Q: The target is a STAS/SEC14 domain-containing protein from Hymenobacteraceae: MLAQEQSTVLQFGQASLRLVYDAKNGWIYGDWIGVHSLNSIQKGMNTLLEWIQQTGASKYLSDNTNIVGGWNTANEWLADVWTPLAVDAGMRYVAHVLAPGIFGQMSMEALEPQINNMVTLQLFDSIEDAQHWLSEQ

The starting antibody Fv, with heavy (HC) and light (LC) chains each numbered sequentially, is: VH: DVQLQQSGAELVRPGASVKLSCKASGYTITDSIVHWVKQTPVHGLEWIGAILVRFDHTAYSQKFKGKATKTADKSSSTAYMELRSLTSEDSAVYYCTIIESEGDYMQYWGQGTLVTVSS VL: DIVMTQSPKSMSMSVGERVTLSCKASENVRNLLSWYQQKPEQSPKLLIYGASNRATGVPDRFTGSGSATDFTLTLSSVQAEDLADYYCGQFIKLPVTFGAGTKLELK

Here is the predicted structure of the unmutated complex.
């Protein structure tokens, strides 16, 4: 279990994921930047899973403010493979800050009904509202 | 290279339904969002809704909920839109269009289908 | 819904003149703004995406600029084939919304 705030950046060409364990608030923060592929999503999410296992964090703050495009090709894997593993590791609550652009928004809207019975998921237009909600869980 | 071929003009009576089609060639729509747009002289371009084909996930403009139903057939790369309970206000040109998978813009447009509702 | 306001409603121009078309959004749309050209009896055609990127085959006399809420489409030297209706549309969130258009006519 991480006792202090830690961060890392995974770089995928022009895209990246910054993961932060926010020890003060007790959640993991994921800052997704740029155009992601199935491969980059899988690598980023698997690193997130390792962090959930190491920290025991039940809360994930997913920030898609700076993501570009959609990820609908990853939704099947996220729902069928990744989410069950994350729940087994202790994840319970996800606050998701929606990407700008309709492709990313429709990708998340298509994913939500597939996972919302496994985790408590809420979608937000702002990071501030997402943080507030997540702190109350 | 990419073409969207829409079904032919429709002349229909009030209260009827019509099902419009949009077939893609040179492009596989499975991982795309297919949009439908209405055009009239009075209202210009109006977004009706979209379908994310892989997951059969639809979104509708509030104005067109209950009026329009969208479906798609992955194997034939054909999207459909049914309009029901037609009135004269539904007389318009209807376009299908595709947003590229990594962009938020309408690059490929069908030729349009004229629907005329007359008594 | 995000309201897109285009001005002017129409304008008459001579060949070779510089034309500037305005599109204003009621909310911040970042750069998720596209411009479309529609000639008589034709479907809309993509001109500009991402506020400033020309689509393939679009002449470089077309320039898109702006961000957030204020956008312009500039034709550096209008040609006869540029007579059309011009629409902007925002793609930052659903529903997708378009401006009412600007009609460009030749004097």
């Amino acid at each position: 279990m991480l006792a202090q705030e830690q961060s890392t950046v995974l770089q995928f060409g022009q895209a990246s994921l910054r993961l932060v364990y926010d020890a003060k608030n007790g959640w993991i923060y994921g800052d997704w930047i740029g155009v992601h592929s199935l491969n980059s999503i899988q690598k980023g999410m698997n690193t997130l899973l390792e962090w959930i296992q190491q920290t025991g964090a039940s809360k994930y703050l997913s920030d898609n403010t700076n993501i570009v495009g959609g990820w609908n090709t990853a939704n099947e894997w996220l729902a069928d493979v990744w989410t069950p593993l994350a729940v087994d590791a202790g994840m319970r609550y996800v606050a998701h800050v929606l990407a700008p652009g309709i492709f990313g928004q429709m990708s998340m809207e298509a994913l939500e009904p597939q996972i919302n019975n496994m985790v408590t998921l809420q979608l937000f237009d702002s990071i501030e509202d997402a943080q507030h909600w997540l702190s109350e869980q | 290279d990419v073409q969207l071929q829409q079904s032919g003009a429709e002349l229909v009576r009030p209260g009827a339904s019509v099902k419009l089609s949009c077939k893609a060639s040179g492009y596989t729509i499975t991982d795309s969002i297919v949009h439908w747009v209405k055009q009239t002289p009075v209202h210009g371009l109006e977004w009706i809704g979209a379908i994310l084909v892989r997951f059969d996930h639809t979104a509708y403009s509030q104005k067109f909920k209950g009026k329009a139903t969208k479906t798609a057939d992955k194997s034939s790369s054909t999207a459909y839109m049914e309009l029901r309970s037609l009135t004269s206000e539904d007389s318009a040109v209807y376009y299908c269009t595709i947003i590229e998978s990594e962009g938020d813009y309408m690059q490929y447009w069908g030729q349009g289908t004229l629907v005329t509702v007359s008594s | 819904d995000i309201v897109m306001t285009q001005s002017p409603k129409s304008m008459s121009m001579s060949v070779g003149e510089r034309v500037t078309l305005s599109c204003k959004a009621s909310e911040n749309v970042r750069n998720l703004l596209s411009w479309y050209q529609q000639k008589p009896e034709q479907s809309p055609k993509l001109l500009i995406y991402g506020a400033s990127n020309r689509a393939t085959g679009v002449p470089d006399r077309f320039t898109g600029s702006g961000s957030a809420t204020d956008f312009t489409l500039t034709l550096s030297s209008v040609q006869a084939e540029d007579l059309a209706d011009y629409y902007c549309g925002q793609f930052i969130k659903l529903p997708v919304t378009f401006g009412a258009g600007t009609k460009l006519e030749l004097k």

A: Every structure and binding verdict here comes from computation, and none from measurement.

Q: What happens with HC H57I, LC R30Y and LC L32W? HC H57 hydrogen-bonds to target E109 and touches A110. LC R30 bonds to target T65's backbone, and both LC residues touch target P100.

A: A large loss is predicted, with no reliable binding pose. Removing both hydrogen-bonding side chains may contribute, but the changes cannot be separated.

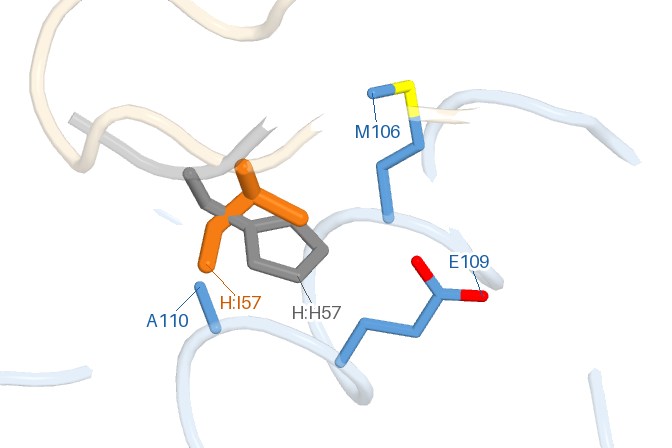
HC H57I near target M106, E109 and A110, with the old side chain gray, the new orange and the target blue. Dashes in these pictures mark polar contacts in a single prediction; a bond that most other predictions lack is treated as absent in the text.

Q: What about LC F91R with K93Y? LC F91 rests against target I102 and shares a backbone hydrogen bond with it, while LC K93 grazes target I102 and Q105.

A: The pair is predicted to be severely damaging. Its placement is uncertain, though a charge beside the hydrophobic target I102 is a plausible problem.

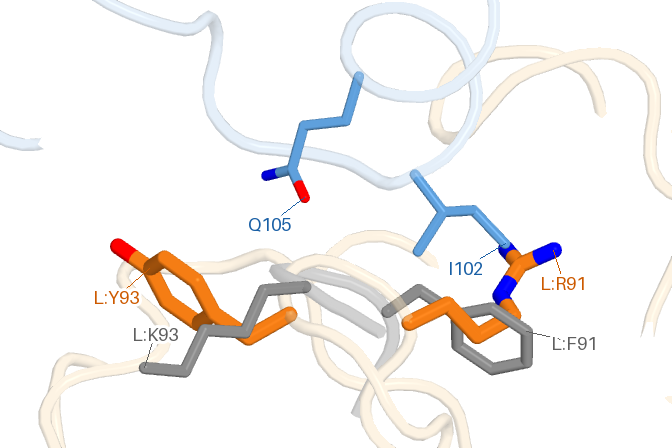
LC F91R and K93Y, overlaid on the earlier pose, near target I102 and Q105.

Q: HC A59 only brushes target M106. How does HC A59Y fare?

A: It brings a large predicted loss. No dependable pose emerges, perhaps because a ring cannot fit where a methyl group sits.

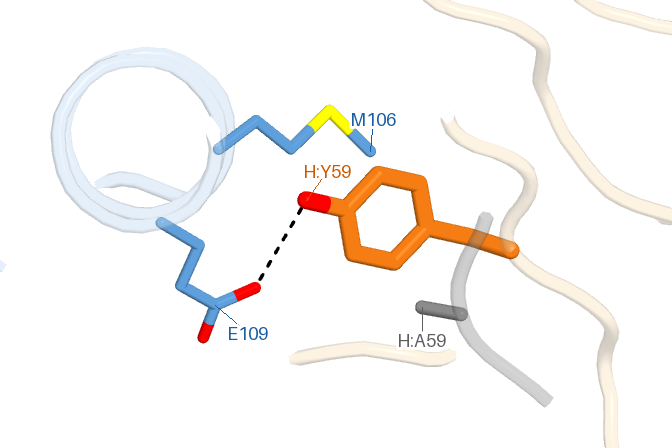
HC A59Y near target M106 and E109.

Q: And HC H35R, where the histidine lightly touches target I102?

A: This is predicted to be highly damaging, leaving the pose unresolved. Arginine's length and charge probably suit this nonpolar spot poorly.

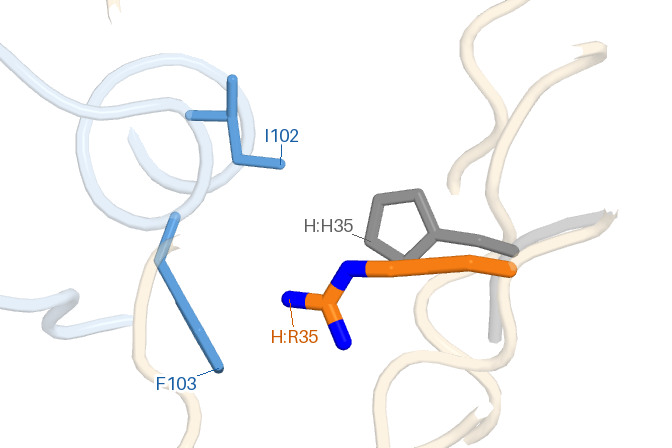
HC H35R, overlaid on the earlier pose, near target I102 and F103.

Q: HC E102 skims target V35 and G69. What does HC E102A do?

A: It is predicted to be tolerated, with essentially no change, so the starting design remains the running best. Alanine contacts target V35, and the acid appears dispensable.

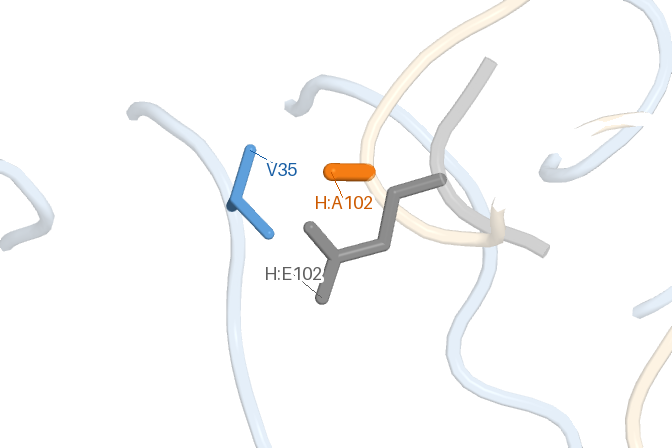
HC E102A beside target V35.

Q: LC L32 lies against target P100. What about LC L32F?

A: A predicted gain makes this the running best. The phenylalanine covers target P100 and G101, although LC I92 loses a backbone hydrogen bond to target Q105. A flat ring likely fits well over this proline-glycine loop.

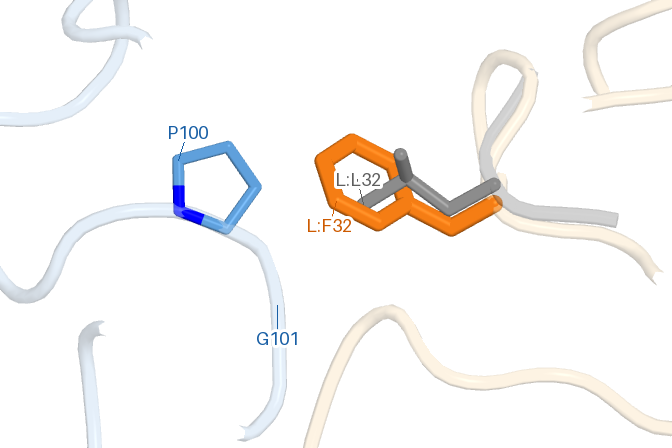
LC L32F beside target P100 and G101.

Q: What if LC R30L accompanies F32L? Both old residues touch target P100, with the arginine also bonding to target T65's backbone and the phenylalanine reaching G101.

A: The predicted loss is large, with no trustworthy pose. The starting design has a defined pose with LC L32, so suspicion falls on losing the arginine.

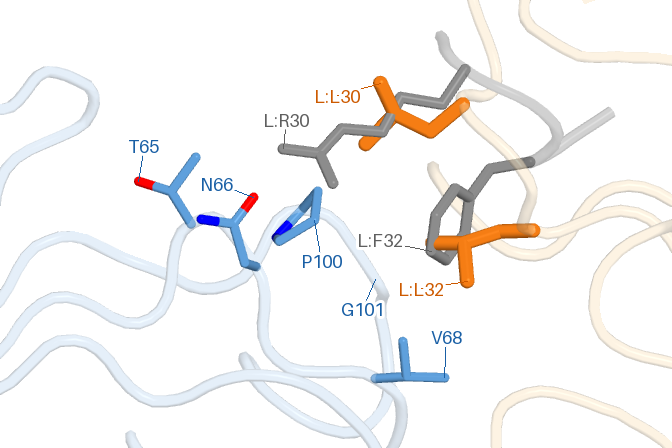
LC F32L and R30L near target T65, N66, V68, P100 and G101.

Q: Consider HC A50N, HC D104P and LC F91Y. HC A50 touches target M106, HC D104 touches target G101 and bonds to the I102 and F103 backbone, and LC F91 contacts and bonds to target I102.

A: Together they are predicted to be very damaging, and no convincing pose appears. The aspartate probably caps the start of a target helix, which proline cannot do, but its role is not isolated.

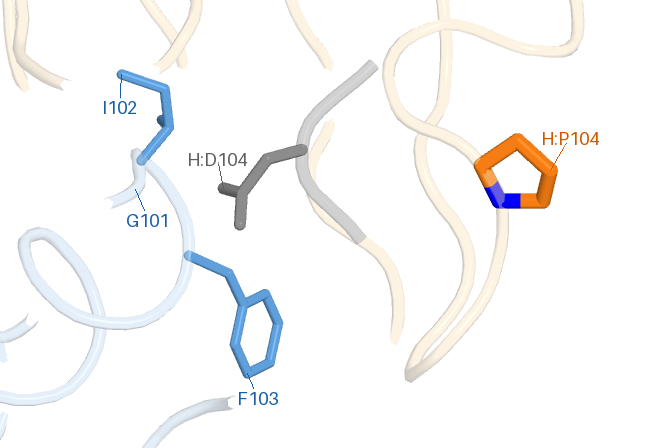
HC D104P, overlaid on the earlier pose, near target G101, I102 and F103.

Q: HC L52 leans on target M106. What comes of HC L52D?

A: A large predicted loss. The aspartate hydrogen-bonds to target N72, but in these surroundings that may not repay trading a hydrophobic contact for a charge.

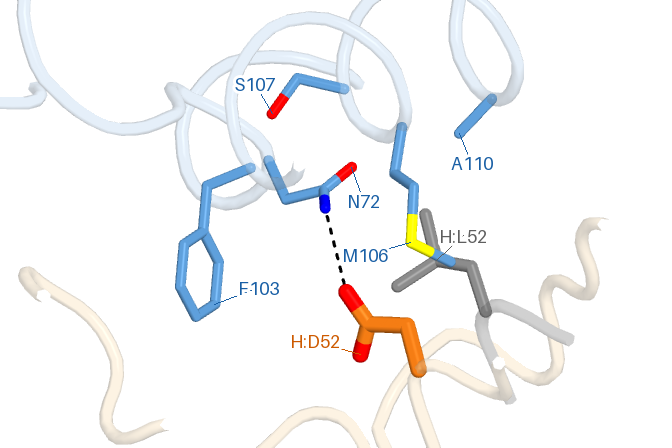
HC L52D near target N72, F103, M106, S107 and A110.

Q: How about HC I99S with LC K93R? HC I99 has no consistent contact in the running best, and LC K93 grazes target I102 and Q105.

A: The pair is predicted to be advantageous and becomes the running best. The serine meets target F103, while the arginine's contacts stay faint. HC I33 gains target I102 and LC L94 gains target M106, suggesting closer seating, though neither change alone can be credited.

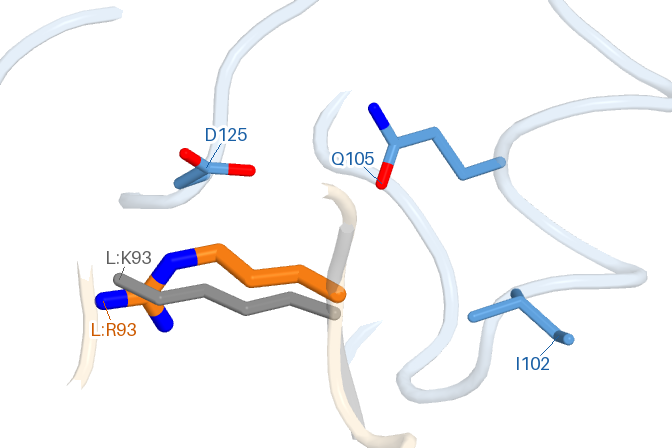
LC K93R near target I102, Q105 and D125.

Q: What of HC G103S, LC F91Y and LC I92F? HC G103 brushes target F103, LC F91 contacts and bonds to target I102, and LC I92 touches target P100 and bonds backbone-to-backbone with G101.

A: This variant gives a predicted gain and takes over as the running best. The serine still only brushes the target, and the tyrosine keeps the contact but loses the bond. LC F92 retains its predecessor's interactions and adds a backbone bond to target Q105, while LC R93 bonds to target A99's backbone. The LC CDR3 loop may sit better overall.

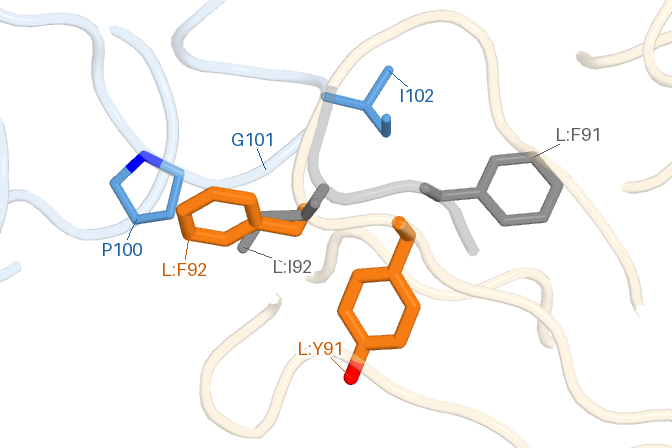
LC I92F and F91Y near target P100, G101 and I102.

Q: What about HC A59T, LC F92Y and LC R93D? HC A59 now contacts target M106, LC F92 engages target P100, G101 and Q105, and LC R93 bonds to target A99 and forms a salt bridge with D125.

A: The prediction is a large loss. The threonine adds a hydrogen bond to target E109, and the tyrosine preserves the phenylalanine's interactions. The aspartate bonds to target Q105 but sits near D125, so attraction turning into repulsion is the likeliest cause.

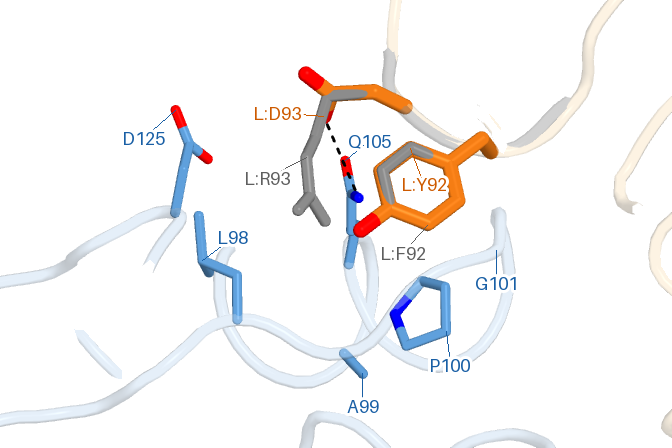
LC F92Y and R93D near target L98, A99, P100, G101, Q105 and D125.

Q: How does HC H35S with L52D fare? HC H35 now touches target I102, and HC L52 touches target N72 and F103.

A: It is a predicted gain, and the new running best. The serine makes no lasting contact and the aspartate only skims target N72 and M106, while HC A50 regains target M106 and HC E102 meets target V35. The contacts do not explain why HC L52D fares differently here. The smaller HC residue 35 or the intervening changes may accommodate it.

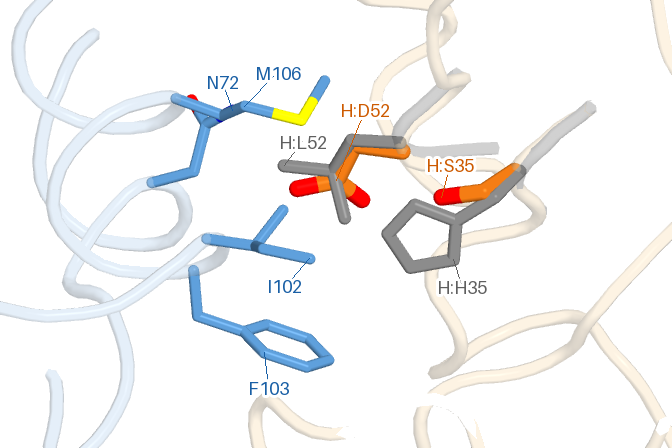
HC L52D and H35S near target N72, I102, F103 and M106.

Q: And HC A59G, HC E100D and LC F32I? The old residues touch target M106, F103 (faintly) and P100, respectively.

A: They are predicted to be damaging. The glycine only grazes target M106 and E109, the aspartate remains peripheral, and the isoleucine still meets target P100. Losing the methyl group or the ring could cost close packing.

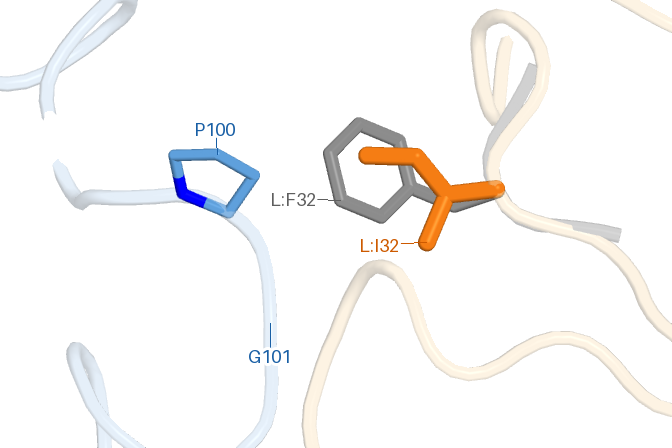
LC F32I beside target P100 and G101.

Q: What about LC F92W with R93Y? LC F92 engages target P100, G101 and Q105, while LC R93 touches target L98, bonds to A99 and pairs with D125.

A: A large loss is predicted. The tryptophan keeps the same interactions, and the tyrosine lies against target L98, Q105 and D125. The arginine's hydrogen bond and salt bridge disappear, and LC E27 sits near the like-charged target D125, which probably contributes.

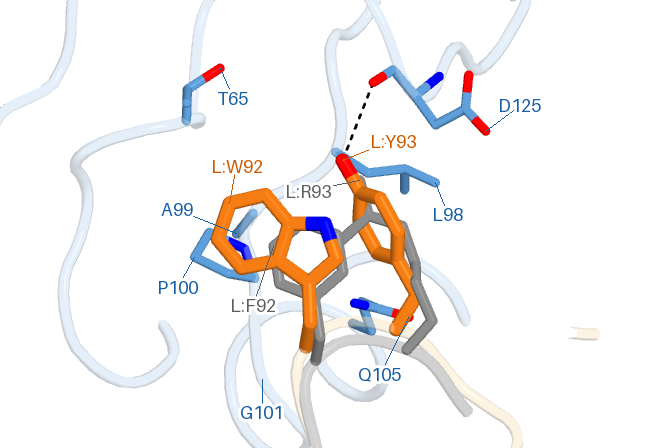
LC R93Y and F92W near target T65, L98, A99, P100, G101, Q105 and D125.

Q: Which design is best overall?

A: The one carrying HC H35S, L52D, I99S and G103S with LC L32F, F91Y, I92F and K93R. It has a confident pose and a large predicted gain over the start: VH: DVQLQQSGAELVRPGASVKLSCKASGYTITDSIVSWVKQTPVHGLEWIGAIDVRFDHTAYSQKFKGKATKTADKSSSTAYMELRSLTSEDSAVYYCTISESESDYMQYWGQGTLVTVSS VL: DIVMTQSPKSMSMSVGERVTLSCKASENVRNFLSWYQQKPEQSPKLLIYGASNRATGVPDRFTGSGSATDFTLTLSSVQAEDLADYYCGQYFRLPVTFGAGTKLELK

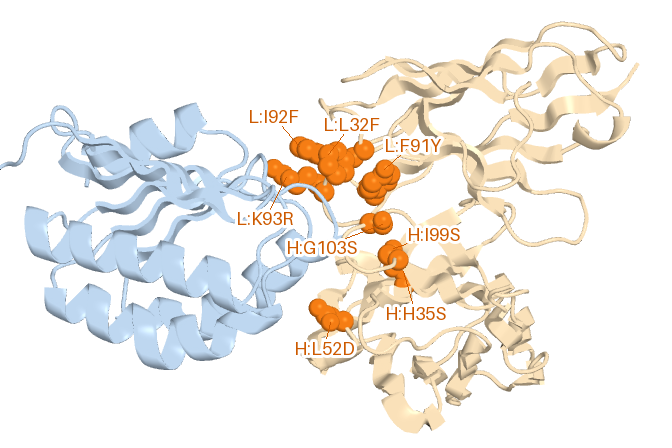
The final complex, with the target pale blue, the binder pale orange and changed side chains as orange spheres.

Q: What does this target want from a binder?

A: The predictions favor nonpolar cover for target I102, F103 and M106, supplied by HC I33, A50 and A59 and LC L94 and V96. They also favor phenylalanines at LC 32 and 92 against target P100.

Polar anchors surround this core. HC D104 bonds to the target I102 and F103 backbone, HC H57 to target E109, and LC R30 to target T65's backbone, while LC R93 pairs with target D125. Their individual importance is inferred, since each is replaced only alongside other changes.

The predictions disfavor arginine at HC 35, tyrosine at HC 59 and, less certainly, an acid facing target D125. Aspartate at HC 52 is favored only in the later design with HC S35, so it needs judging in context.